Designing a nanobody against a Methanobrevibacter PRC-barrel protein

A surface rich in charged side chains poses a chemical problem: water already suits it well, so a binder must compensate each polar group it covers. This site, on a PRC-barrel domain-containing protein from Methanobrevibacter, mixed carboxylates and lysines with a few aliphatic side chains, spread over strands and loops.

The target sequence was: MDMNDFLDMEVIDKEGQSIGKVDTVEFNEETGTINKIVIKLDKGIFSRAKETITFDQIKNIKDVVLLNIIVDMDK

The starting nanobody was: DVQLVESGGGLVQAGGSLRLSCAASGFTFSKYNMYWGRQAPGKGREWVSFISKRGSVTAYASSVKGRFTISRDNAKNTLYLQMNNLKPEDTALYYCAKRDDSRDTIGVYSWGQGTQVTVSS

Here is the predicted structure of the unmutated complex.
């Protein structure tokens, strides 16, 4: 998968809650790896809310980003 | 026009099973991830289950994990929810959904009208 496939990918928490979509990534230039991903959150049609997810909070990336945590969408 | 039509609900005794279907039209079903949600009387909507467009990823709310199974048939444009060992707390209007965001919006979904599931004790 390339970066164009990853950006805007849907993000689901471990209980199947729809979180939002991948907005951008934080890159580690020393290791050539992605440290964090920034998620644009499903908080309403006018919301610009975002959340940062570290890679250890991701269970897998296939058709979607599946998290191994539960995200509190009410905060 | 996107249409999502749920069926298969009904009245069932606790411990019983139901299989819900969601017939999809008006969009390329195989290109969209799909969701089941539910809403009990007097409560907010909650997500129940998720399946990715190719079926490679599934997820479940903890309250239904081990009892419910989501599946899809992309050749028939149909989403399914097999519900086993039903409990009175599963009583709700069940609906399927897909994301329907625009370029300037997020968190917009197309929803079906839902199918009622009522579980008696």
């Amino acid at each position: 998968m390339d970066m164009n496939d990853f950006l805007d990918m849907e993000v689901i928490d471990k209980e199947g809650q729809s979180i939002g979509k991948v907005d951008t990534v934080e890159f580690n230039e020393e290791t050539g790896t992605i440290n964090k991903i920034v998620i644009k959150l499903d908080k309403g049609i006018f919301s610009r809310a975002k959340e940062t997810i570290t890679f250890d909070q991701i269970k897998n990336i296939k058709d979607v980003v599946l998290l191994n945590i539960i995200v509190d969408m009410d905060k | 026009d996107v249409q999502l039509v749920e069926s298969g609900g009904g009245l069932v005794q606790a411990g019983g099973s139901l299989r819900l279907s969601c017939a999809a039209s008006g969009f390329t079903f195989s290109k969209y991830n799909m969701y089941w949600g539910r809403q009990a009387p007097g409560k907010g909507r909650e997500w129940v289950s998720f399946i990715s467009k190719r079926g490679s990823v599934t997820a479940y709310a903890s309250s239904v994990k081990g009892r419910f199974t989501i599946s899809r048939d992309n050749a028939k444009n149909t989403l399914y929810l097999q519900m086993n060992n039903l409990k009175p707390e599963d009583t709700a209007l069940y609906y399927c959904a897909k994301r329907d965001d625009s370029r300037d919006t997020i968190g917009v979904y197309s929803w079906g009208q839902g199918t009622q599931v009522t579980v008696s004790s």

All structures and outcomes here were computed by prediction, and none was measured in an experiment. Residues are numbered sequentially along each chain, without an antibody numbering scheme. In each round a script made several swaps in the incumbent, the best design so far, within its three binding loops, CDR1, CDR2 and CDR3.

Round 1 combined N33H and A59Y, and the predicted effect on binding was a large reduction. In CDR1, binder N33 had hydrogen-bonded to target E10, while A59 in CDR2 had grazed target I12, D13, K14 and G16. The variant could not be placed reliably, so crowding by the larger rings was only a possible explanation. The starting design stayed.

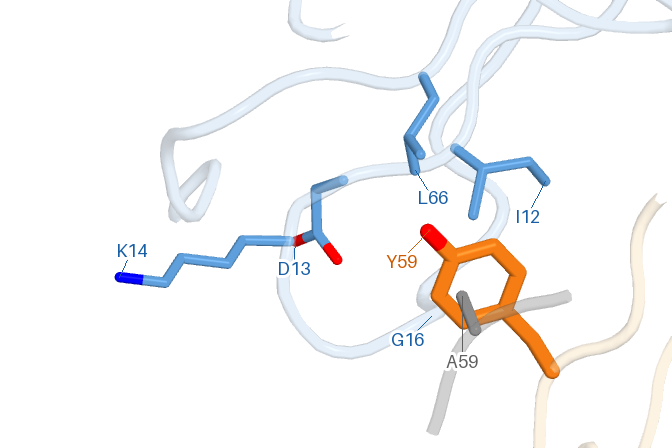
A59Y is shown near target I12, D13, K14 and G16, with the old side chain gray, the new one orange and target residues blue. Here and below, any dashes link polar atoms that lie close in one sampled model; some don't hold up in repeat predictions, and the text doesn't count them.

In round 2, the Y32N, R54K and I106P variant was a stronger predicted binder than the incumbent. Binder position 32 had no steady contact before or after. K54 kept the backbone hydrogen bond and packing with target D63 but lacked the arginine's salt bridge. In CDR3, I106 had rested against target G20, K21, K40 and L41, whereas proline met target I45. These mostly diminished contacts did not explain the gain. All three swaps were carried forward.

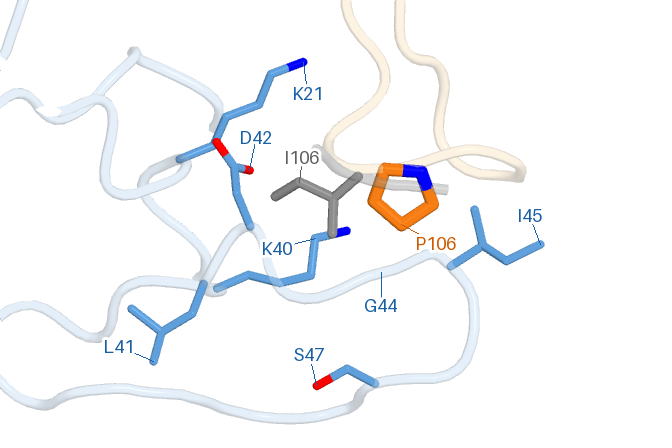
I106P is shown with target K21, K40, L41 and I45.

Round 3 introduced F50R, S56L and D104E, and what followed was a decline in modelled binding. Binder F50 in CDR2 had covered target I12 and V64; arginine instead reached target S18 and the G16 backbone. Leucine at 56 lay against target K62 and D63 but could not replace serine's hydrogen bond to D63. Position 104 lost only a glancing contact. Uncovering nonpolar surface and removing a donor were both plausible costs, and the swaps were dropped.

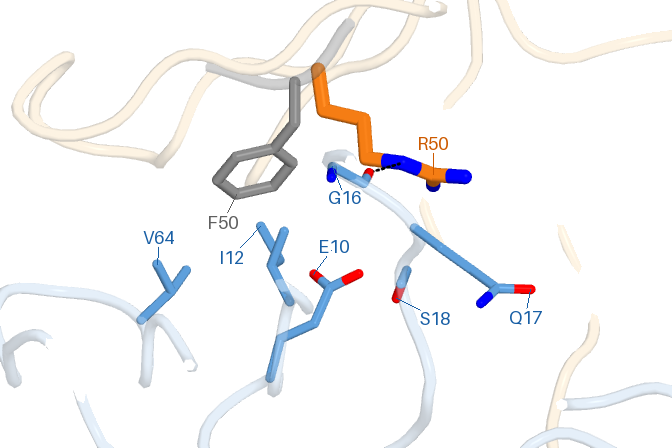
F50R is shown with target I12, G16, S18 and V64.

In round 4, Y35G with S52R appeared to compromise predicted binding severely. Binder Y35 in CDR1 had hydrogen-bonded to target E10 and S18 and leaned on I12, all through a side chain that glycine lacks. Binder S52 had bonded to target D63, where arginine may have been too long despite its complementary charge. No dependable complex emerged, and the incumbent stood.

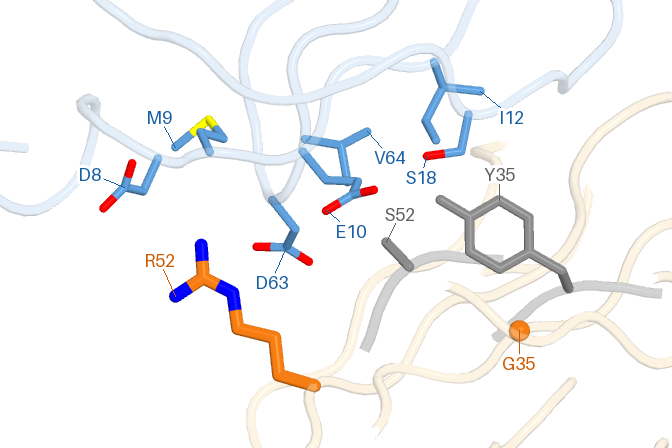
Y35G and S52R are shown with target E10, I12, S18 and D63.

Round 5 set Y35K and F50I against the target, for a gain in computed affinity. Binder K35 formed a salt bridge with target E10 and kept the hydrogen bond to S18, while I50 retained target I12 but gave up V64. Binder Y109 also gained a hydrogen bond to target E10, and binder S62 a backbone hydrogen bond to target E15. Pairing an acid while keeping I12 covered may have helped, though neither swap was tested alone. Both entered the incumbent.

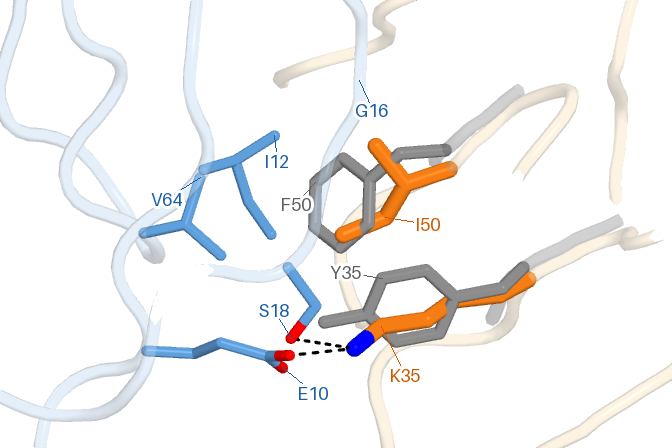
Y35K and F50I are shown with target E10, I12, S18 and V64.

In round 6, the N33D, K54N and G107S variant was predicted to be a far worse binder than the incumbent. Binder N33 had bonded to target E10, K54 had held target D63, and G107 had only brushed target D42. The new contacts could not be established. Adding an acid and removing a base near target carboxylates suggested an electrostatic penalty. Nothing was kept.

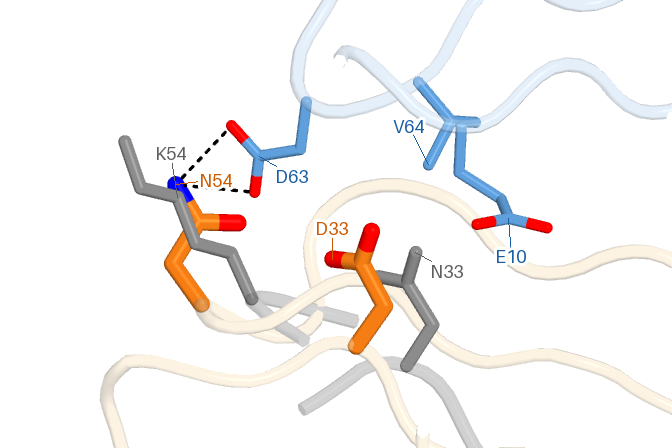
N33D and K54N are shown with target E10, D63 and V64.

Round 7 paired S52T with R103E, and the expected effect on binding was a steep reduction. Threonine at binder position 52 pressed against target D63 and V64 without serine's hydrogen bond, and binder K53 and K54 lost their backbone hydrogen bonds to D63. One extra methyl group may thus have disturbed the loop around that carboxylate. Position 103 had no steady contact either way, although its charge reversal could also have mattered. The pair was discarded.

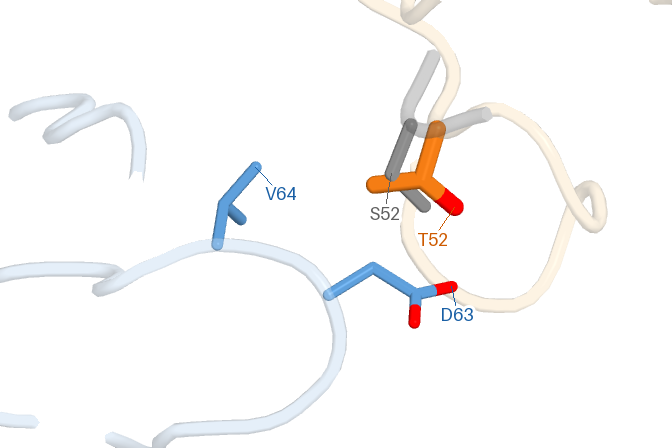
S52T is shown with target D63 and V64.

The round 8 variant, I50E with S56H, was a much weaker binder in the prediction. Binder I50 had touched target I12, and S56 had hydrogen-bonded to target D63. No trustworthy arrangement was found for the variant, but a carboxylate beside isoleucine would probably shed water with little compensation, and histidine might not fit where serine did. The incumbent remained.

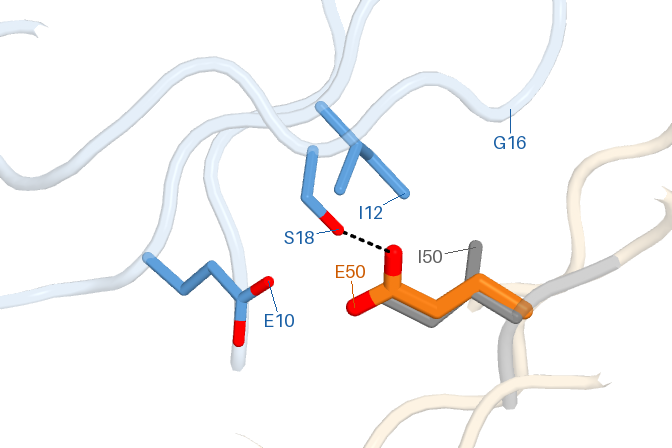
I50E is shown with target E10, I12, G16 and S18.

Round 9 brought in K54R and R99Q, and the result was a sharp decline in predicted binding. Arginine at 54 made the same contacts as lysine. In CDR3, however, binder R99 had formed salt bridges to target E10 and D42 and a hydrogen bond to S18, while glutamine merely rested on target K21. Position 99 was the likelier cause, since a neutral amide cannot balance two acids as a guanidinium group can. Neither swap survived.

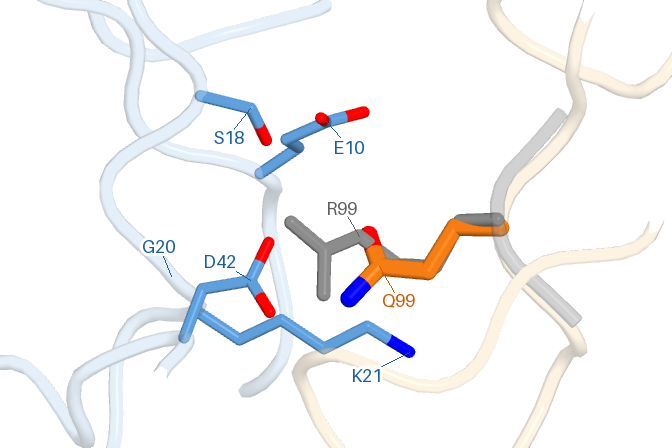
R99Q is shown with target E10, S18, K21 and D42.

In round 10, N33D, V57T and D101Y appeared to weaken modelled binding greatly. Binder D33 put a negative charge beside target E10. V57 in CDR2 had contacted target K62, V64 and L66, but the more polar threonine kept only V64. Tyrosine at 101 forfeited the salt bridge to target K21, and two backbone hydrogen bonds to target D63 also vanished. Any of these could have contributed, and the incumbent was retained.

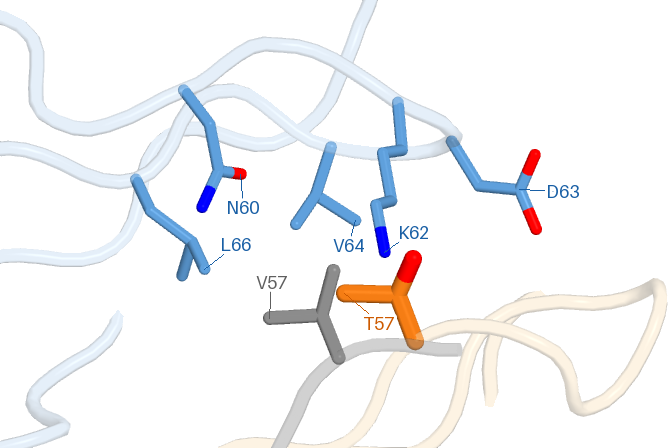
V57T is shown with target K62, V64 and L66.

Round 11 tested V57M with G107I and returned a large loss in computed affinity. Binder M57 kept target V64 and L66 but lost K62, while I107 gained packing against target G20, K21 and D42. Elsewhere, backbone hydrogen bonds from binder K53 to target D63 and from binder A61 to target E15 disappeared. The added bulk may have shifted the nanobody away from these polar anchors. Both swaps were rejected.

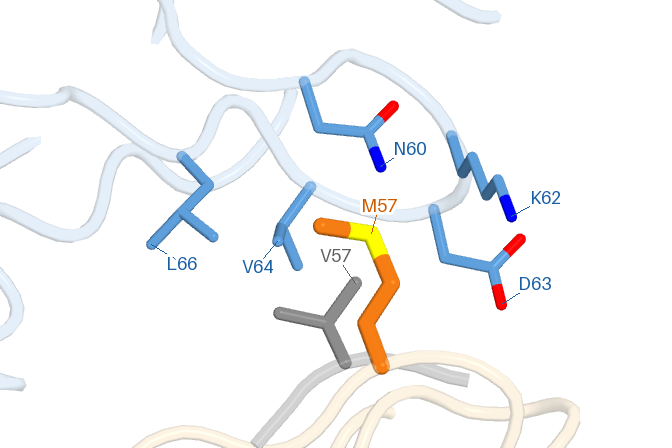
V57M is shown with target K62, D63, V64 and L66.

In round 12, the K35Y, D101W and P106S variant was expected to bind far worse than the incumbent. Binder Y35 hydrogen-bonded to target E10 in place of a salt bridge, W101 lay against target K21 without pairing its charge, and S106 lost proline's contact with target K40. Framework residue W47 also came away from target Q17 and S18. With losses so widespread, no single swap could be blamed, and none was adopted.

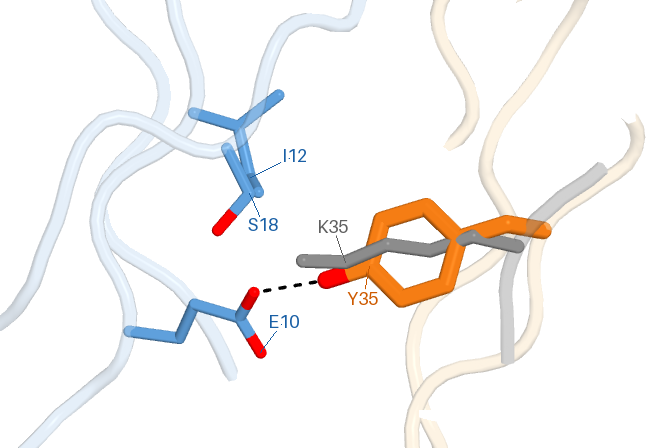
K35Y is shown with target E10, I12 and S18.

Round 13 joined N33D to D104S, and the modelled effect on binding was a large reduction. Position 104 hardly engaged the target in either form. At binder position 33, a hydrogen bond to target E10 gave way to two neighboring negative charges, and binder Y109 lost its own bond to E10. Aspartate is close to asparagine in shape, so charge and the missing donor were the probable causes. The incumbent held.

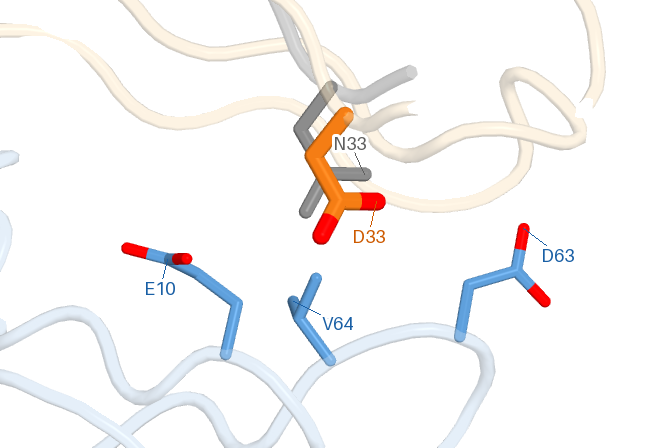
N33D is shown with target E10, D63 and V64.

The round 14 variant, K35Y with Y109H, was a stronger predicted binder than the incumbent. Binder Y35 hydrogen-bonded to target E10 and S18 and covered I12. In CDR3, H109 kept the bond to target S18 but not that to E10, while binder N33 and R99 gained packing. Because K35Y had also been part of the loss in round 12, its value probably depended on the accompanying swaps. Both changes were carried forward.

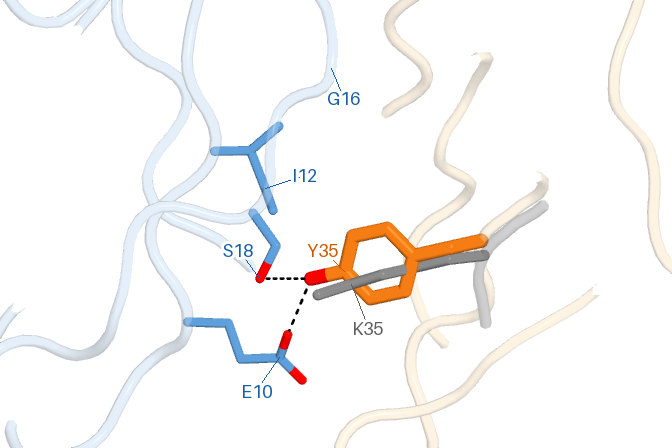
K35Y is shown with target E10, I12, G16 and S18.

Round 16's predecessor aside, round 15 introduced A59V and V108D, and predicted binding declined. Binder V59 made fuller contact with target I12, G16 and L66 than alanine had, but binder V57 lost L66, suggesting competition for the same space. Aspartate at 108 gave up a faint contact with target I45 and added negative charge against an acidic partner. The incumbent was unchanged.

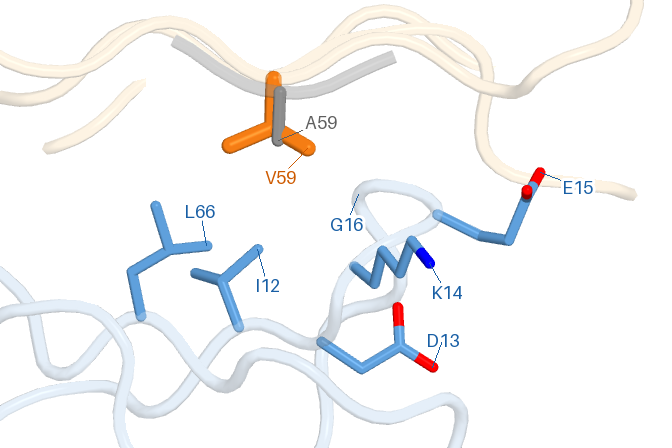
A59V is shown with target I12, G16 and L66.

In round 16, N33L, K54L and D101P appeared to compromise computed binding heavily. The original binder residues had engaged target E10, D63 and K21, respectively, and all three replacements were nonpolar. Leaving those charges without polar side chains nearby was a reasonable explanation, although the complex was too uncertain to show it. These swaps were set aside.

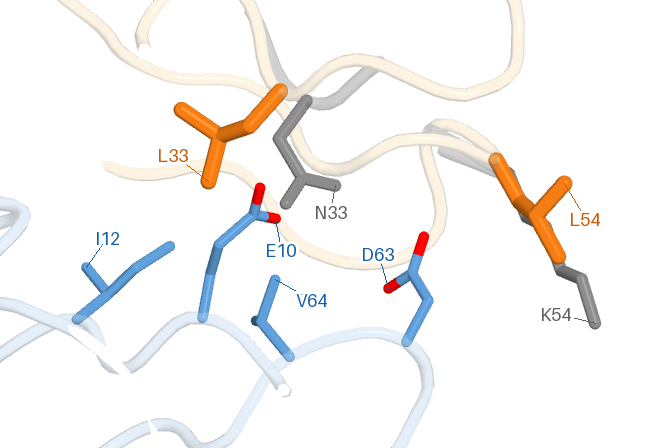
N33L and K54L are shown with target E10, I12, D63 and V64.

The best design overall came from round 14 and differed from the start by Y32N, F50I, R54K, I106P and Y109H. It was predicted to bind far better than the starting nanobody, with moderate confidence in its modelled interface.

Its sequence was: DVQLVESGGGLVQAGGSLRLSCAASGFTFSKNNMYWGRQAPGKGREWVSIISKKGSVTAYASSVKGRFTISRDNAKNTLYLQMNNLKPEDTALYYCAKRDDSRDTPGVHSWGQGTQVTVSS

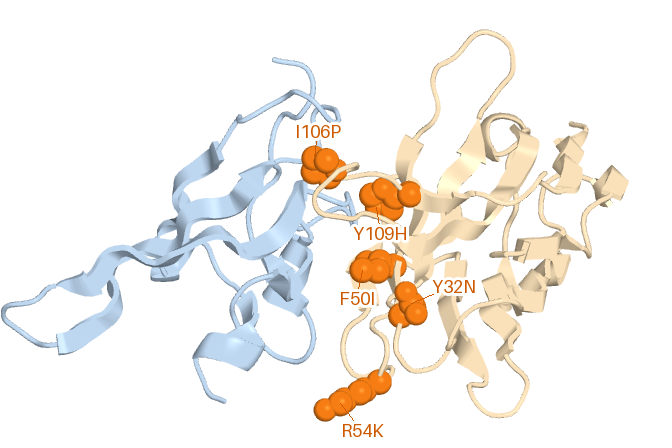
The whole final complex is shown with the target pale blue, the binder pale orange and side chains that differ from the start as orange spheres.

Taken together, the predictions favored a binder that met the target's acids with well-placed donors and positive charge. Around target E10, S18 and D42, that meant a neutral amide at binder position 33, tyrosine or lysine at 35, arginine at 99 and a hydrogen-bonding ring at 109, with Y35 and H109 the best pairing tried. Target D63 was best served by small serines at binder positions 52 and 56 and the backbone of 53 and 54. Binder D101 supplied an acid for target K21, while framework residues W47, A61 and S62 held the target loop from E15 to S18.

For the nonpolar patch of target I12, V64 and L66, the predictions favored modest aliphatic side chains: isoleucine at binder position 50, valine at 57 and alanine at 59. Since swaps always came in groups, these preferences remained inferences. They argued against acids at binder position 33, charge at 50, extra bulk around target D63, and new packing bought at the expense of existing hydrogen bonds and salt bridges.